# Binder design against an oxidoreductase FAD/NAD(P)-binding domain

The target is an oxidoreductase FAD/NAD(P)-binding domain-containing protein from Microbacteriaceae.

Target sequence: MQLIAGGSGVVPLLAMARARAVADSAAPFRLLCSTRSPDDAMYADEISRLPPAAFTVSWVYTRQPPPGWPRTAGRVTDAELAQLCWPPAERPAVFVCGPTSFVEAVADALVRIGHEPARIRTERFGGSS

Starting minibinder sequence: MFLDDDLSALDPEFVKDIEELIKKNKGKKPKEIIQIVNDYMIPKMLKRFLKLRKASSDPDDDEELLEELFEYFARMRKEALRVFERVFQ

Computed backbone of the complex, before any changes:
Amino acid sequence: MQLIAGGSGVVPLLAMARARAVADSAAPFRLLCSTRSPDDAMYADEISRLPPAAFTVSWVYTRQPPPGWPRTAGRVTDAELAQLCWPPAERPAVFVCGPTSFVEAVADALVRIGHEPARIRTERFGGSS
Amino acid sequence: MFLDDDLSALDPEFVKDIEELIKKNKGKKPKEIIQIVNDYMIPKMLKRFLKLRKASSDPDDDEELLEELFEYFARMRKEALRVFERVFQ
């Protein structure tokens, strides 16, 4: 499964990750977390405790990365999605949750990369759209 | 099909619990109240998943159960927002 979170969109995805871990599922998960900075990262300590045998976690910082972070601040790119996410050939179930602009940009990028629209589920969080 | 109306219905106490939780924390910043509500909702999702999985006869259904769980969270969040608006009018 591919989980992609923007800001507070991590909340349902973390709950799904925990549910899968309790079920002792064989399928590995990838979690991509996009947030402004480490200070804005919700549940970062709990995400770091996810079983590494079952979860690969990637962080993208859009405004202020941690000191020494190897990536320049910015929105996740198509190339980064292709590199960090399961490839389309794996036909992963994809769950995208976050602000409307994040969800729309990521969903569009995933389709450009070759993911099937029917395999992508989205939930939009945001009072300001 | 795990998405029938009976299986996707919120717990009867959800609205009451959220309302009490928000009212109890009215003096806090909105971000703090949202975090408290999220901390309440996450265990509810796990409980829901385990309930659905127990009713399933096929362990390969976990992807469908997780899709159900994702939609269940959306319902909880929508209802929590309605309660938040009602409390803060």
């Amino acid at each position: 499964m591919q989980l992609i979170a923007g800001g507070s969109g991590v909340v349902p995805l973390l709950a799904m990750a925990r549910a899968r871990a309790v079920a002792d599922s064989a399928a590995p998960f990838r979690l991509l977390c996009s947030t402004r900075s480490p200070d804005d990262a919700m549940y970062a300590d709990e995400i770091s405790r996810l079983p590494p045998a079952a979860f690969t976690v990637s962080w993208v910082y859009t405004r202020q990365p941690p000191p020494g972070w190897p990536r320049t601040a910015g929105r996740v790119t198509d190339a980064e999605l292709a590199q960090l996410c399961w490839p389309p050939a794996e036909r992963p179930a994809v769950f995208v949750c976050g602000p409307t602009s994040f969800v729309e940009a990521v969903a569009d990028a995933l389709v450009r990369i070759g993911h099937e629209p029917a395999r992508i589920r989205t939930e939009r969080f945001g009072g300001s759209s | 099909m795990f998405l029938d109306d009976d299986l996707s219905a919120l717990d009867p106490e959800f609205v009451k619990d959220i309302e009490e939780l928000i009212k109890k924390n009215k003096g806090k910043k909105p971000k703090e109240i949202i975090q408290i509500v999220n901390d309440y909702m996450i265990p509810k999702m796990l409980k829901r998943f385990l309930k659905l999985r127990k009713a399933s006869s096929d362990p390969d259904d976990d992807e469908e159960l997780l899709e159900e769980l994702f939609e269940y969270f959306a319902r909880m969040r929508k209802e929590a927002l309605r309660v938040f608006e009602r409390v803060f009018q």

All structures and outcomes here are computed predictions, and none has been tested by experiment.

## Variant 1

Q: Say whether I42M/R53F/F73I raises predicted binding over the starting design, the first template.

A: It doesn't; it lowers it. On binder helix 2, Met42 reaches target Leu14 and Arg18 but gives up Ile42's contacts with target Val11 and Tyr43. Phe53 cannot make Arg53's hydrogen bond to the target's Ala23 backbone, and on helix 3, Ile73 loses target Phe125. Any of these losses could contribute, and the template stays.

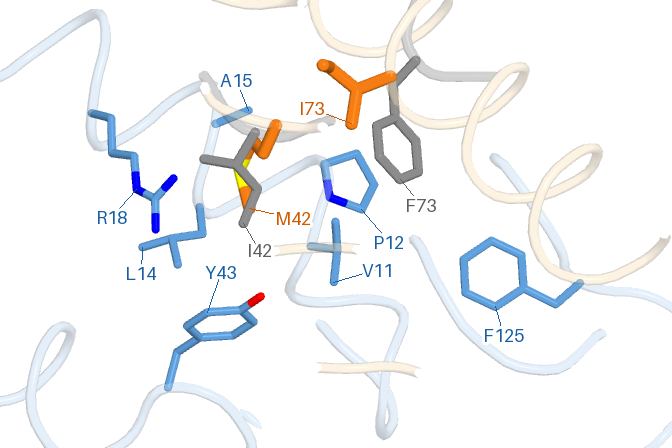
I42M and F73I, with old side chains gray, new ones orange and target residues, including Val11, Tyr43 and Phe125, blue. The close-ups each come from a single predicted structure, whose polar contacts are dashed; the description keeps to bonds found in a majority of the models.

## Variant 2

Q: What is the predicted binding outcome of E63D/F73I/R77D?

A: A reduction, so the template stays. On binder helix 3, the shorter Asp63 forms a salt bridge with target Arg20 instead of Arg119 and leaves target Ala93. Ile73 keeps target Pro12 but loses Val11 and Phe125, while Asp77 still touches that phenylalanine. Reduced nonpolar packing may be the cost.

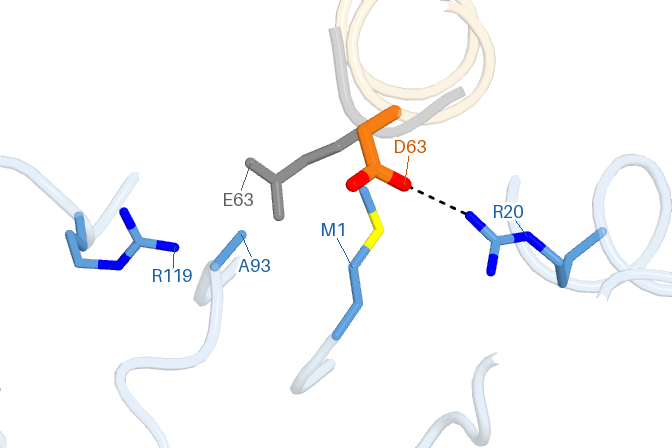
E63D with target Met1, Arg20, Ala93 and Arg119.

## Variant 3

Q: True or false: D39S/R53Q/E63I is predicted to bind less tightly than the template.

A: True, far less tightly, and it is discarded. In the template, Asp39 hydrogen-bonds to target Tyr43, Arg53 bonds to the target's Ala23 backbone, and Glu63 pairs with target Arg119. The variant has no reliably modelled placement, so blaming the loss of these polar links is only an inference.

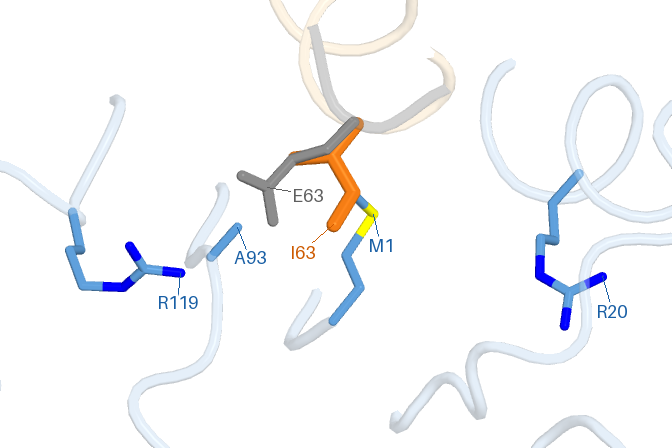
E63I with target Met1, Arg20, Ala93 and Arg119.

## Variant 4

Q: Is L50H/E67Q/L69M worth considering for the binder?

A: Probably not; binding is predicted to fall. Neutral Gln67 still lies against target Phe95 and Arg121 but lacks Glu67's salt bridge. His50, like the leucine it replaces, only grazes target Val22. Met69 adds packing against target Ala15, Met16 and Ala19, while binder Ile42 loses target Ala15 and Tyr43. The losses apparently outweigh the additions.

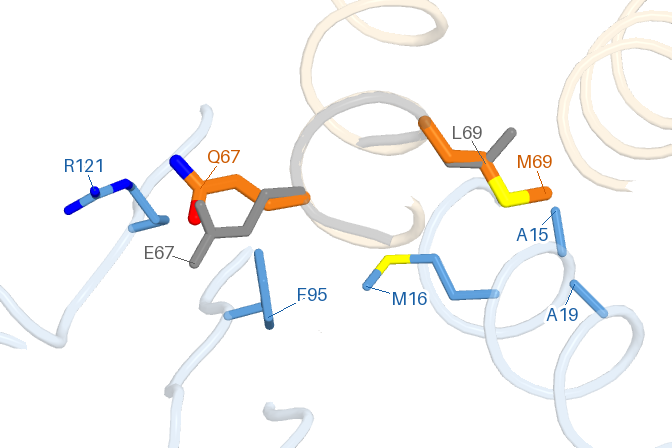
E67Q and L69M with target Ala15, Met16, Ala19, Phe95 and Arg121.

## Variant 5

Q: Can you tell how predicted binding shifts, if at all, with E63D/F73R/A74K?

A: It shifts sharply downward, and no trustworthy complex emerges. The template's Phe73 covers target Val11, Pro12 and Phe125, a nonpolar patch that probably suits a charged arginine poorly. The other swaps alter binder residues facing target Arg119 and Glu123, so the cause is not isolated.

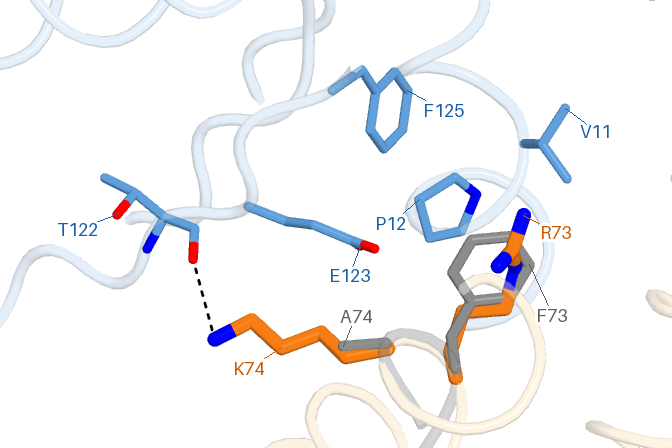
F73R and A74K with target Val11, Pro12, Glu123 and Phe125.

## Variant 6

Q: Should I prioritize L50S/E67R/A74F when choosing binders to make?

A: No; predicted binding falls. Binder Ala74 touches only target Glu123, and Phe74 extends this to Pro12, Cys97 and Phe125. However, Arg67 replaces a salt bridge to target Arg121 with a like charge, and Ser50 loses a faint contact with target Val22. Repulsion plausibly outweighs the added packing.

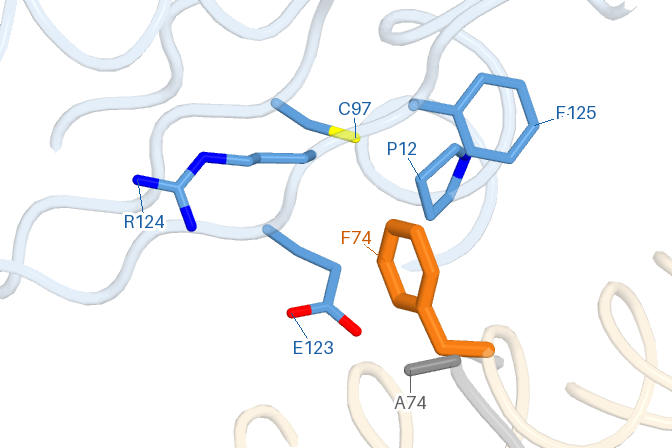
A74F with target Pro12, Cys97, Glu123 and Phe125.

## Variant 7

Q: Say whether I42L raises predicted binding.

A: It does, by a large margin. Binder Leu42 keeps isoleucine's contacts with target Val11, Ala15 and Tyr43 and adds Leu14 and Arg18. The side chains are equal in size, but leucine branches farther from the backbone, which seems to fit this surface better. The gain comes even though binder Arg53 loses its hydrogen bond to target Ala23. This variant becomes the template.

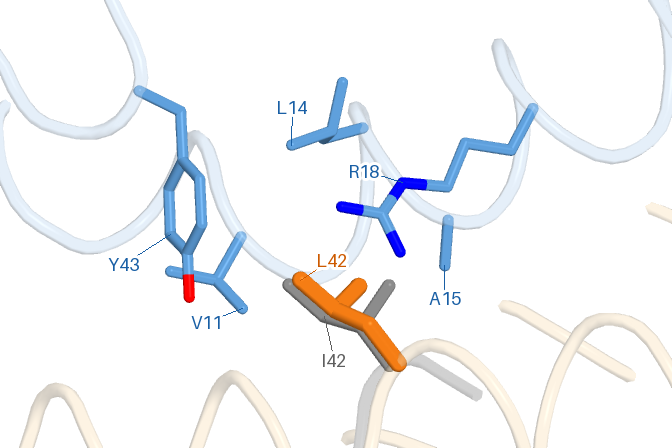
I42L with target Val11, Leu14, Ala15, Arg18 and Tyr43.

## Variant 8

Q: What is the predicted binding outcome of N38I/R53Y/R77Q?

A: A large reduction. Binder Ile38 keeps asparagine's contacts with target Val11 and Tyr43, and Gln77 adds a hydrogen bond to the target's Ser8 backbone. But Tyr53 leaves target Ala23, and binder Leu42 loses target Tyr43. Looser packing along helix 2 may be responsible, and the template stays.

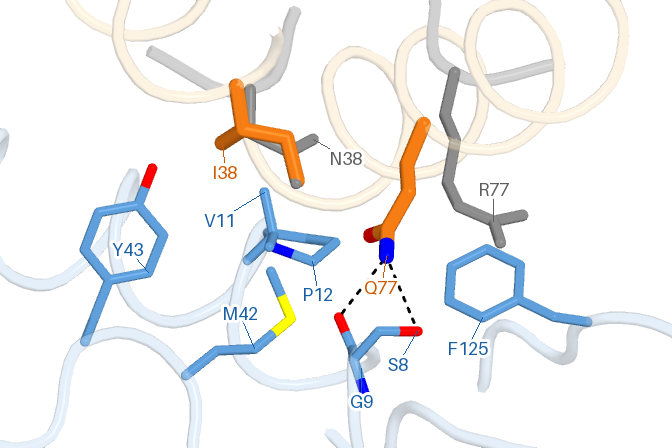
R77Q and N38I with target Ser8, Val11, Tyr43 and Phe125.

## Variant 9

Q: True or false: F49M is predicted to bind less tightly than the template.

A: True, much less tightly. Phe49, on binder helix 2, lies across target Ala19 and Ala23, whereas Met49 reaches only Ala19. Small alanines leave an open surface that a broad, rigid ring probably covers better than a flexible chain. Phe49 is kept.

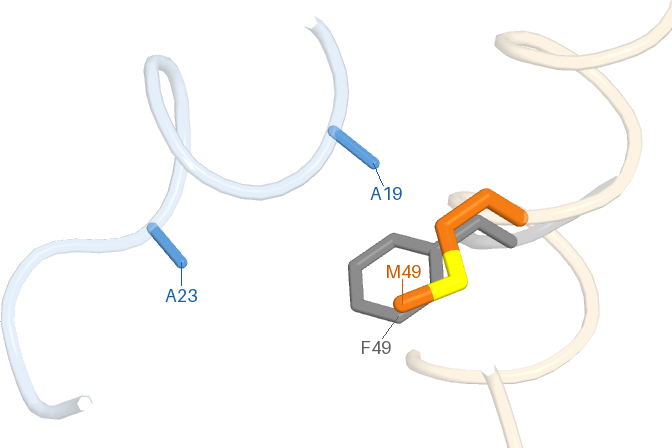
F49M with target Ala19 and Ala23.

## Variant 10

Q: I'm thinking about D39S/L42M/F70H. Is it worth it?

A: Probably not; binding is predicted to fall steeply, and the binder cannot be placed with confidence. In the template, Asp39 and Leu42 both engage target Tyr43, while Phe70 sits among target Pro12, Leu13, Met16 and Phe95. Histidine may be too polar for that hollow, though any of the swaps could contribute.

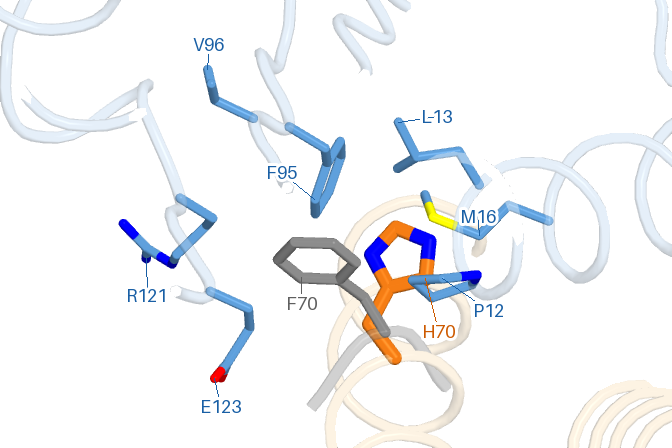
F70H, laid onto the template's pose, with target Pro12, Leu13, Met16 and Phe95.

## Variant 11

Q: How does predicted binding shift, if at all, with R53V/L66W/F70N?

A: It shifts far downward, with no dependable structure to inspect. Binder Leu66 rests against target Met1 and Met16, where tryptophan may be too bulky. Asn70 would put a small polar group in a mostly nonpolar hollow, and Val53 may fall short of target Ala23.

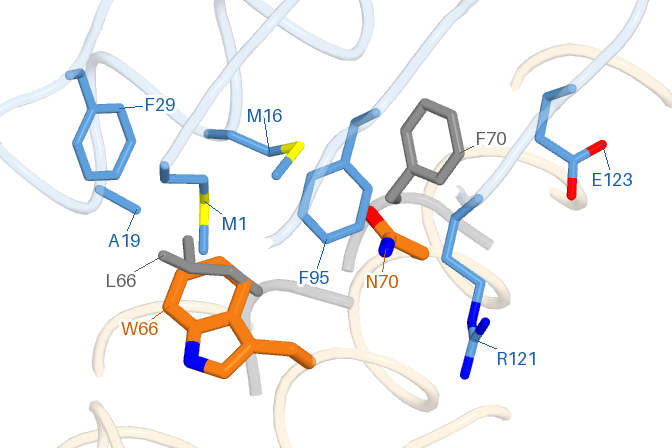
F70N and L66W, laid onto the template's pose, with target Met1, Met16, Phe29 and Phe95.

## Variant 12

Q: Should I prioritize L42V?

A: No; predicted binding falls sharply. Binder Val42 only brushes target Val11, Ala15 and Arg18, and no longer reaches Leu14 or Tyr43. Binder Asn38 and Asp39 also lose their hold on target Tyr43. Valine, shorter and branched near the backbone, appears unable to fill the space leucine occupies.

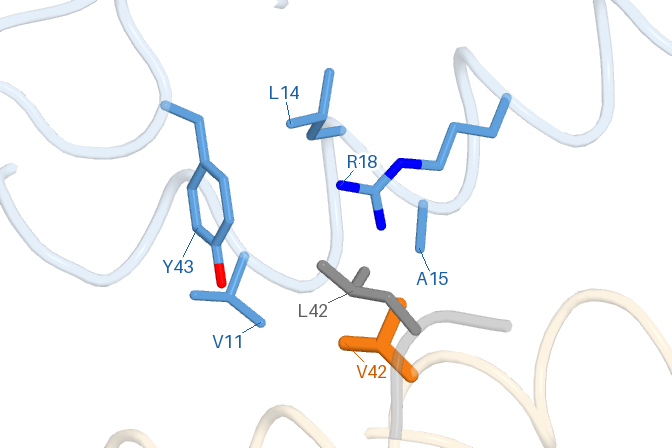
L42V with target Val11, Leu14, Ala15, Arg18 and Tyr43.

## Variant 13

Q: Say whether L42M/E63F/R77L raises predicted binding.

A: It doesn't; it lowers it. Binder Met42 retains target Ala15 and Arg18 but loses Val11, Leu14 and Tyr43. Phe63 trades the salt bridge with target Arg119 for contact with target Phe95, while Leu77 keeps target Phe125 and adds Ser8. More nonpolar surface does not seem to make up for the lost fit and charge pairing.

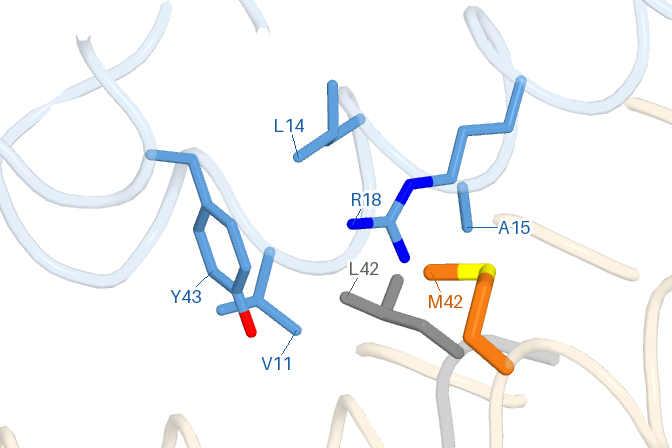
L42M with target Val11, Leu14, Ala15, Arg18 and Tyr43.

## Variant 14

Q: What is the predicted binding outcome of F49V?

A: A large reduction. Binder Val49 touches target Ala19 but not Ala23, the same loss seen with methionine. New contacts elsewhere, including a hydrogen bond from binder Arg53 to the target's Ala19 backbone, do not compensate. Both single swaps suggest that the ring's reach matters, and Phe49 stays.

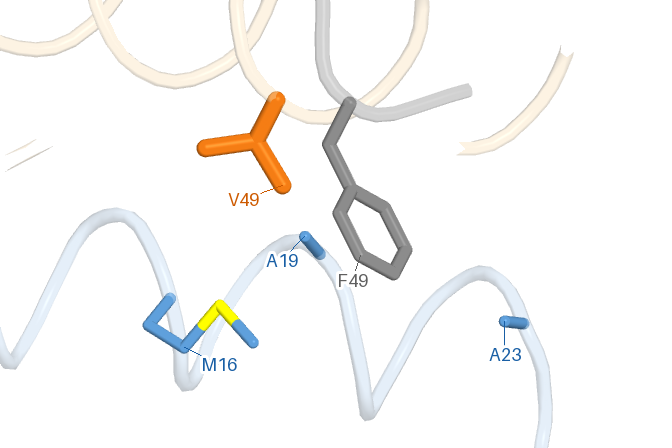
F49V with target Met16, Ala19 and Ala23.

## Variant 15

Q: True or false: L50I/F70M/A74K is predicted to bind less tightly than the template.

A: False; it is predicted to bind more tightly. Binder Lys74 forms a salt bridge with target Glu123 that alanine cannot, although binder Glu71 now sits near the same negative charge. Met70 touches less of the target than phenylalanine but keeps its Pro12, Met16 and Glu123, and Ile50 maintains contact with target Val22. The salt bridge is a plausible source of the gain, but no variant isolates it. All three swaps join I42L in the template.

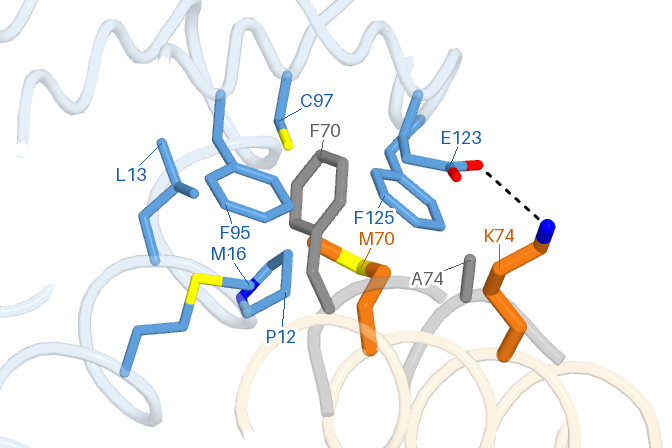
F70M and A74K with target Pro12, Met16, Phe95 and Glu123.

## Variant 16

Q: Is L46T worth trying?

A: Probably not; binding is predicted to fall greatly. On binder helix 2, Leu46 touches target Val22. Thr46 instead meets target Ala15, Arg18 and Ala19 and hydrogen-bonds to the Ala15 backbone. These contacts alone don't explain the drop; threonine's polarity and weaker preference for helices might.

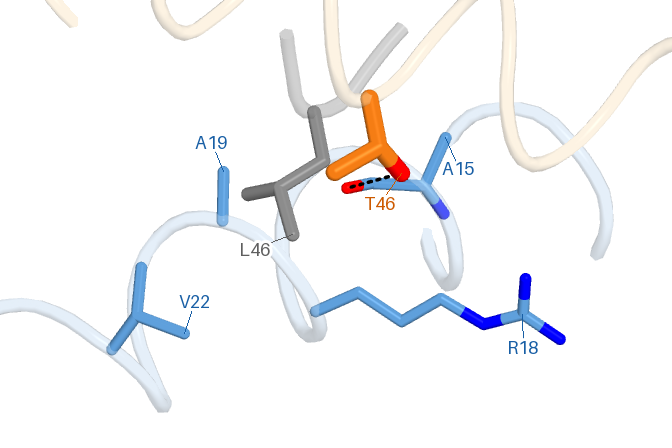
L46T with target Ala15, Arg18, Ala19 and Val22.

## Variant 17

Q: Can you tell how predicted binding shifts, if at all, with Q35H/N38Y/P43Q?

A: It doesn't shift meaningfully, so the template stays. Binder His35 still touches target Tyr43 but loses glutamine's hydrogen bond. Tyr38 keeps target Val11 and adds target Met42 and Tyr43, while binder Gln43, like proline, only skims target Arg18. The gains and losses may cancel.

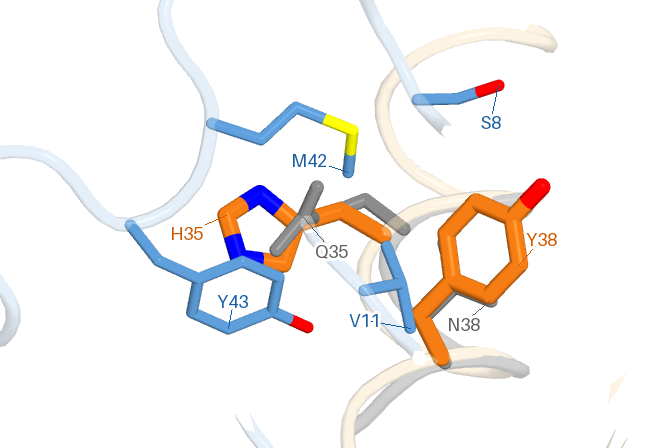
N38Y and Q35H with target Ser8, Val11, Met42 and Tyr43.

## Variant 18

Q: Should K29S/L46T/E64D be a priority to make?

A: No; predicted binding falls steeply. Binder positions 29, in a loop, and 64, on helix 3, make no consistent target contact before or after. Thr46 only grazes target Arg18 and Val22. Since L46T alone gives a large drop, it is the likeliest cause.

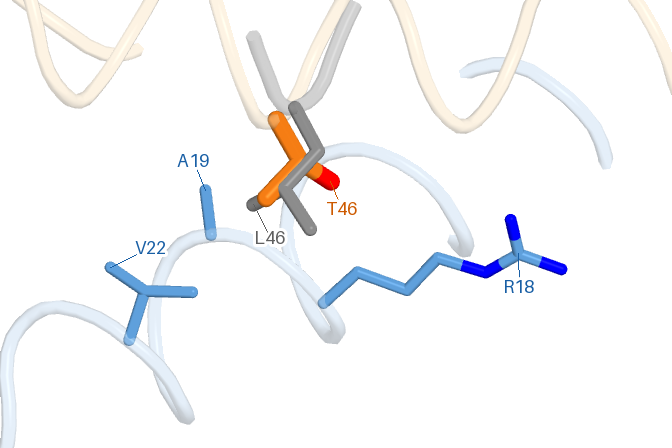
L46T with target Arg18, Ala19 and Val22.

## Variant 19

Q: Say whether P43D/L46T/L66V raises predicted binding.

A: It doesn't; it lowers it greatly. Binder Asp43 hardly reaches target Arg18 and forms no salt bridge. Val66 keeps target Met1 and Met16 but exchanges Phe29 for Phe95. Thr46 leaves target Val22 for Ala15 and Arg18, and probably accounts for much of the loss.

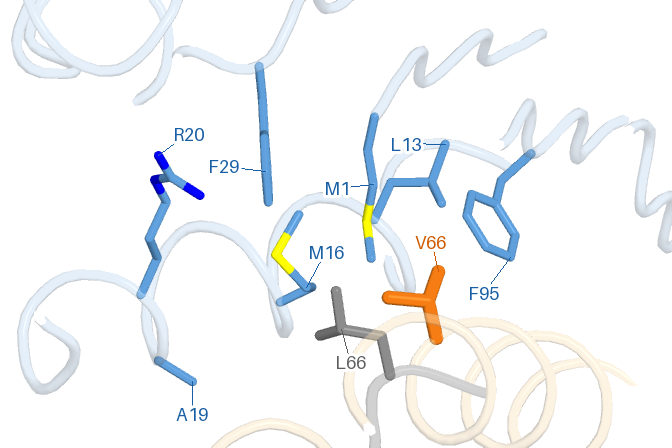
L66V with target Met1, Met16, Phe29 and Phe95.

## The final design

The best design is variant 15, carrying I42L/L50I/F70M/A74K. It is predicted to bind far better than the start, with a confidently modelled interface.

Final sequence: MFLDDDLSALDPEFVKDIEELIKKNKGKKPKEIIQIVNDYMLPKMLKRFIKLRKASSDPDDDEELLEELMEYFKRMRKEALRVFERVFQ

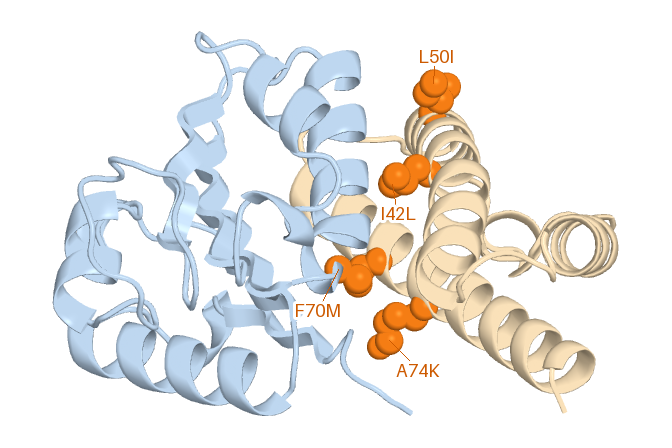
The final complex, with the target pale blue, the binder pale orange and side chains that differ from the start as orange spheres.

## What this target wants

On binder helix 2, the predictions favor closely fitting nonpolar side chains: Leu42 against target Val11, Ala15, Arg18 and Tyr43, Leu46 against target Val22, and Phe49 across target Ala19 and Ala23. Single swaps support each choice. Binder Gln35 and Asp39 add hydrogen bonds to target Tyr43.

On helix 3, the evidence comes from combined swaps and is less certain. The predictions favor a nonpolar core of Leu66, methionine or phenylalanine at 70, and Phe73, covering the target around Met16, Pro12 and Phe125. Complementary charges flank it, with binder Glu63, Glu67 and Lys74 pairing with target Arg119, Arg121 and Glu123, respectively.

The predictions argue against valine or isoleucine at binder position 42, threonine at 46, and methionine or valine at 49. More tentatively, they disfavor polar side chains at 70 or 73 and swaps that break the salt bridges.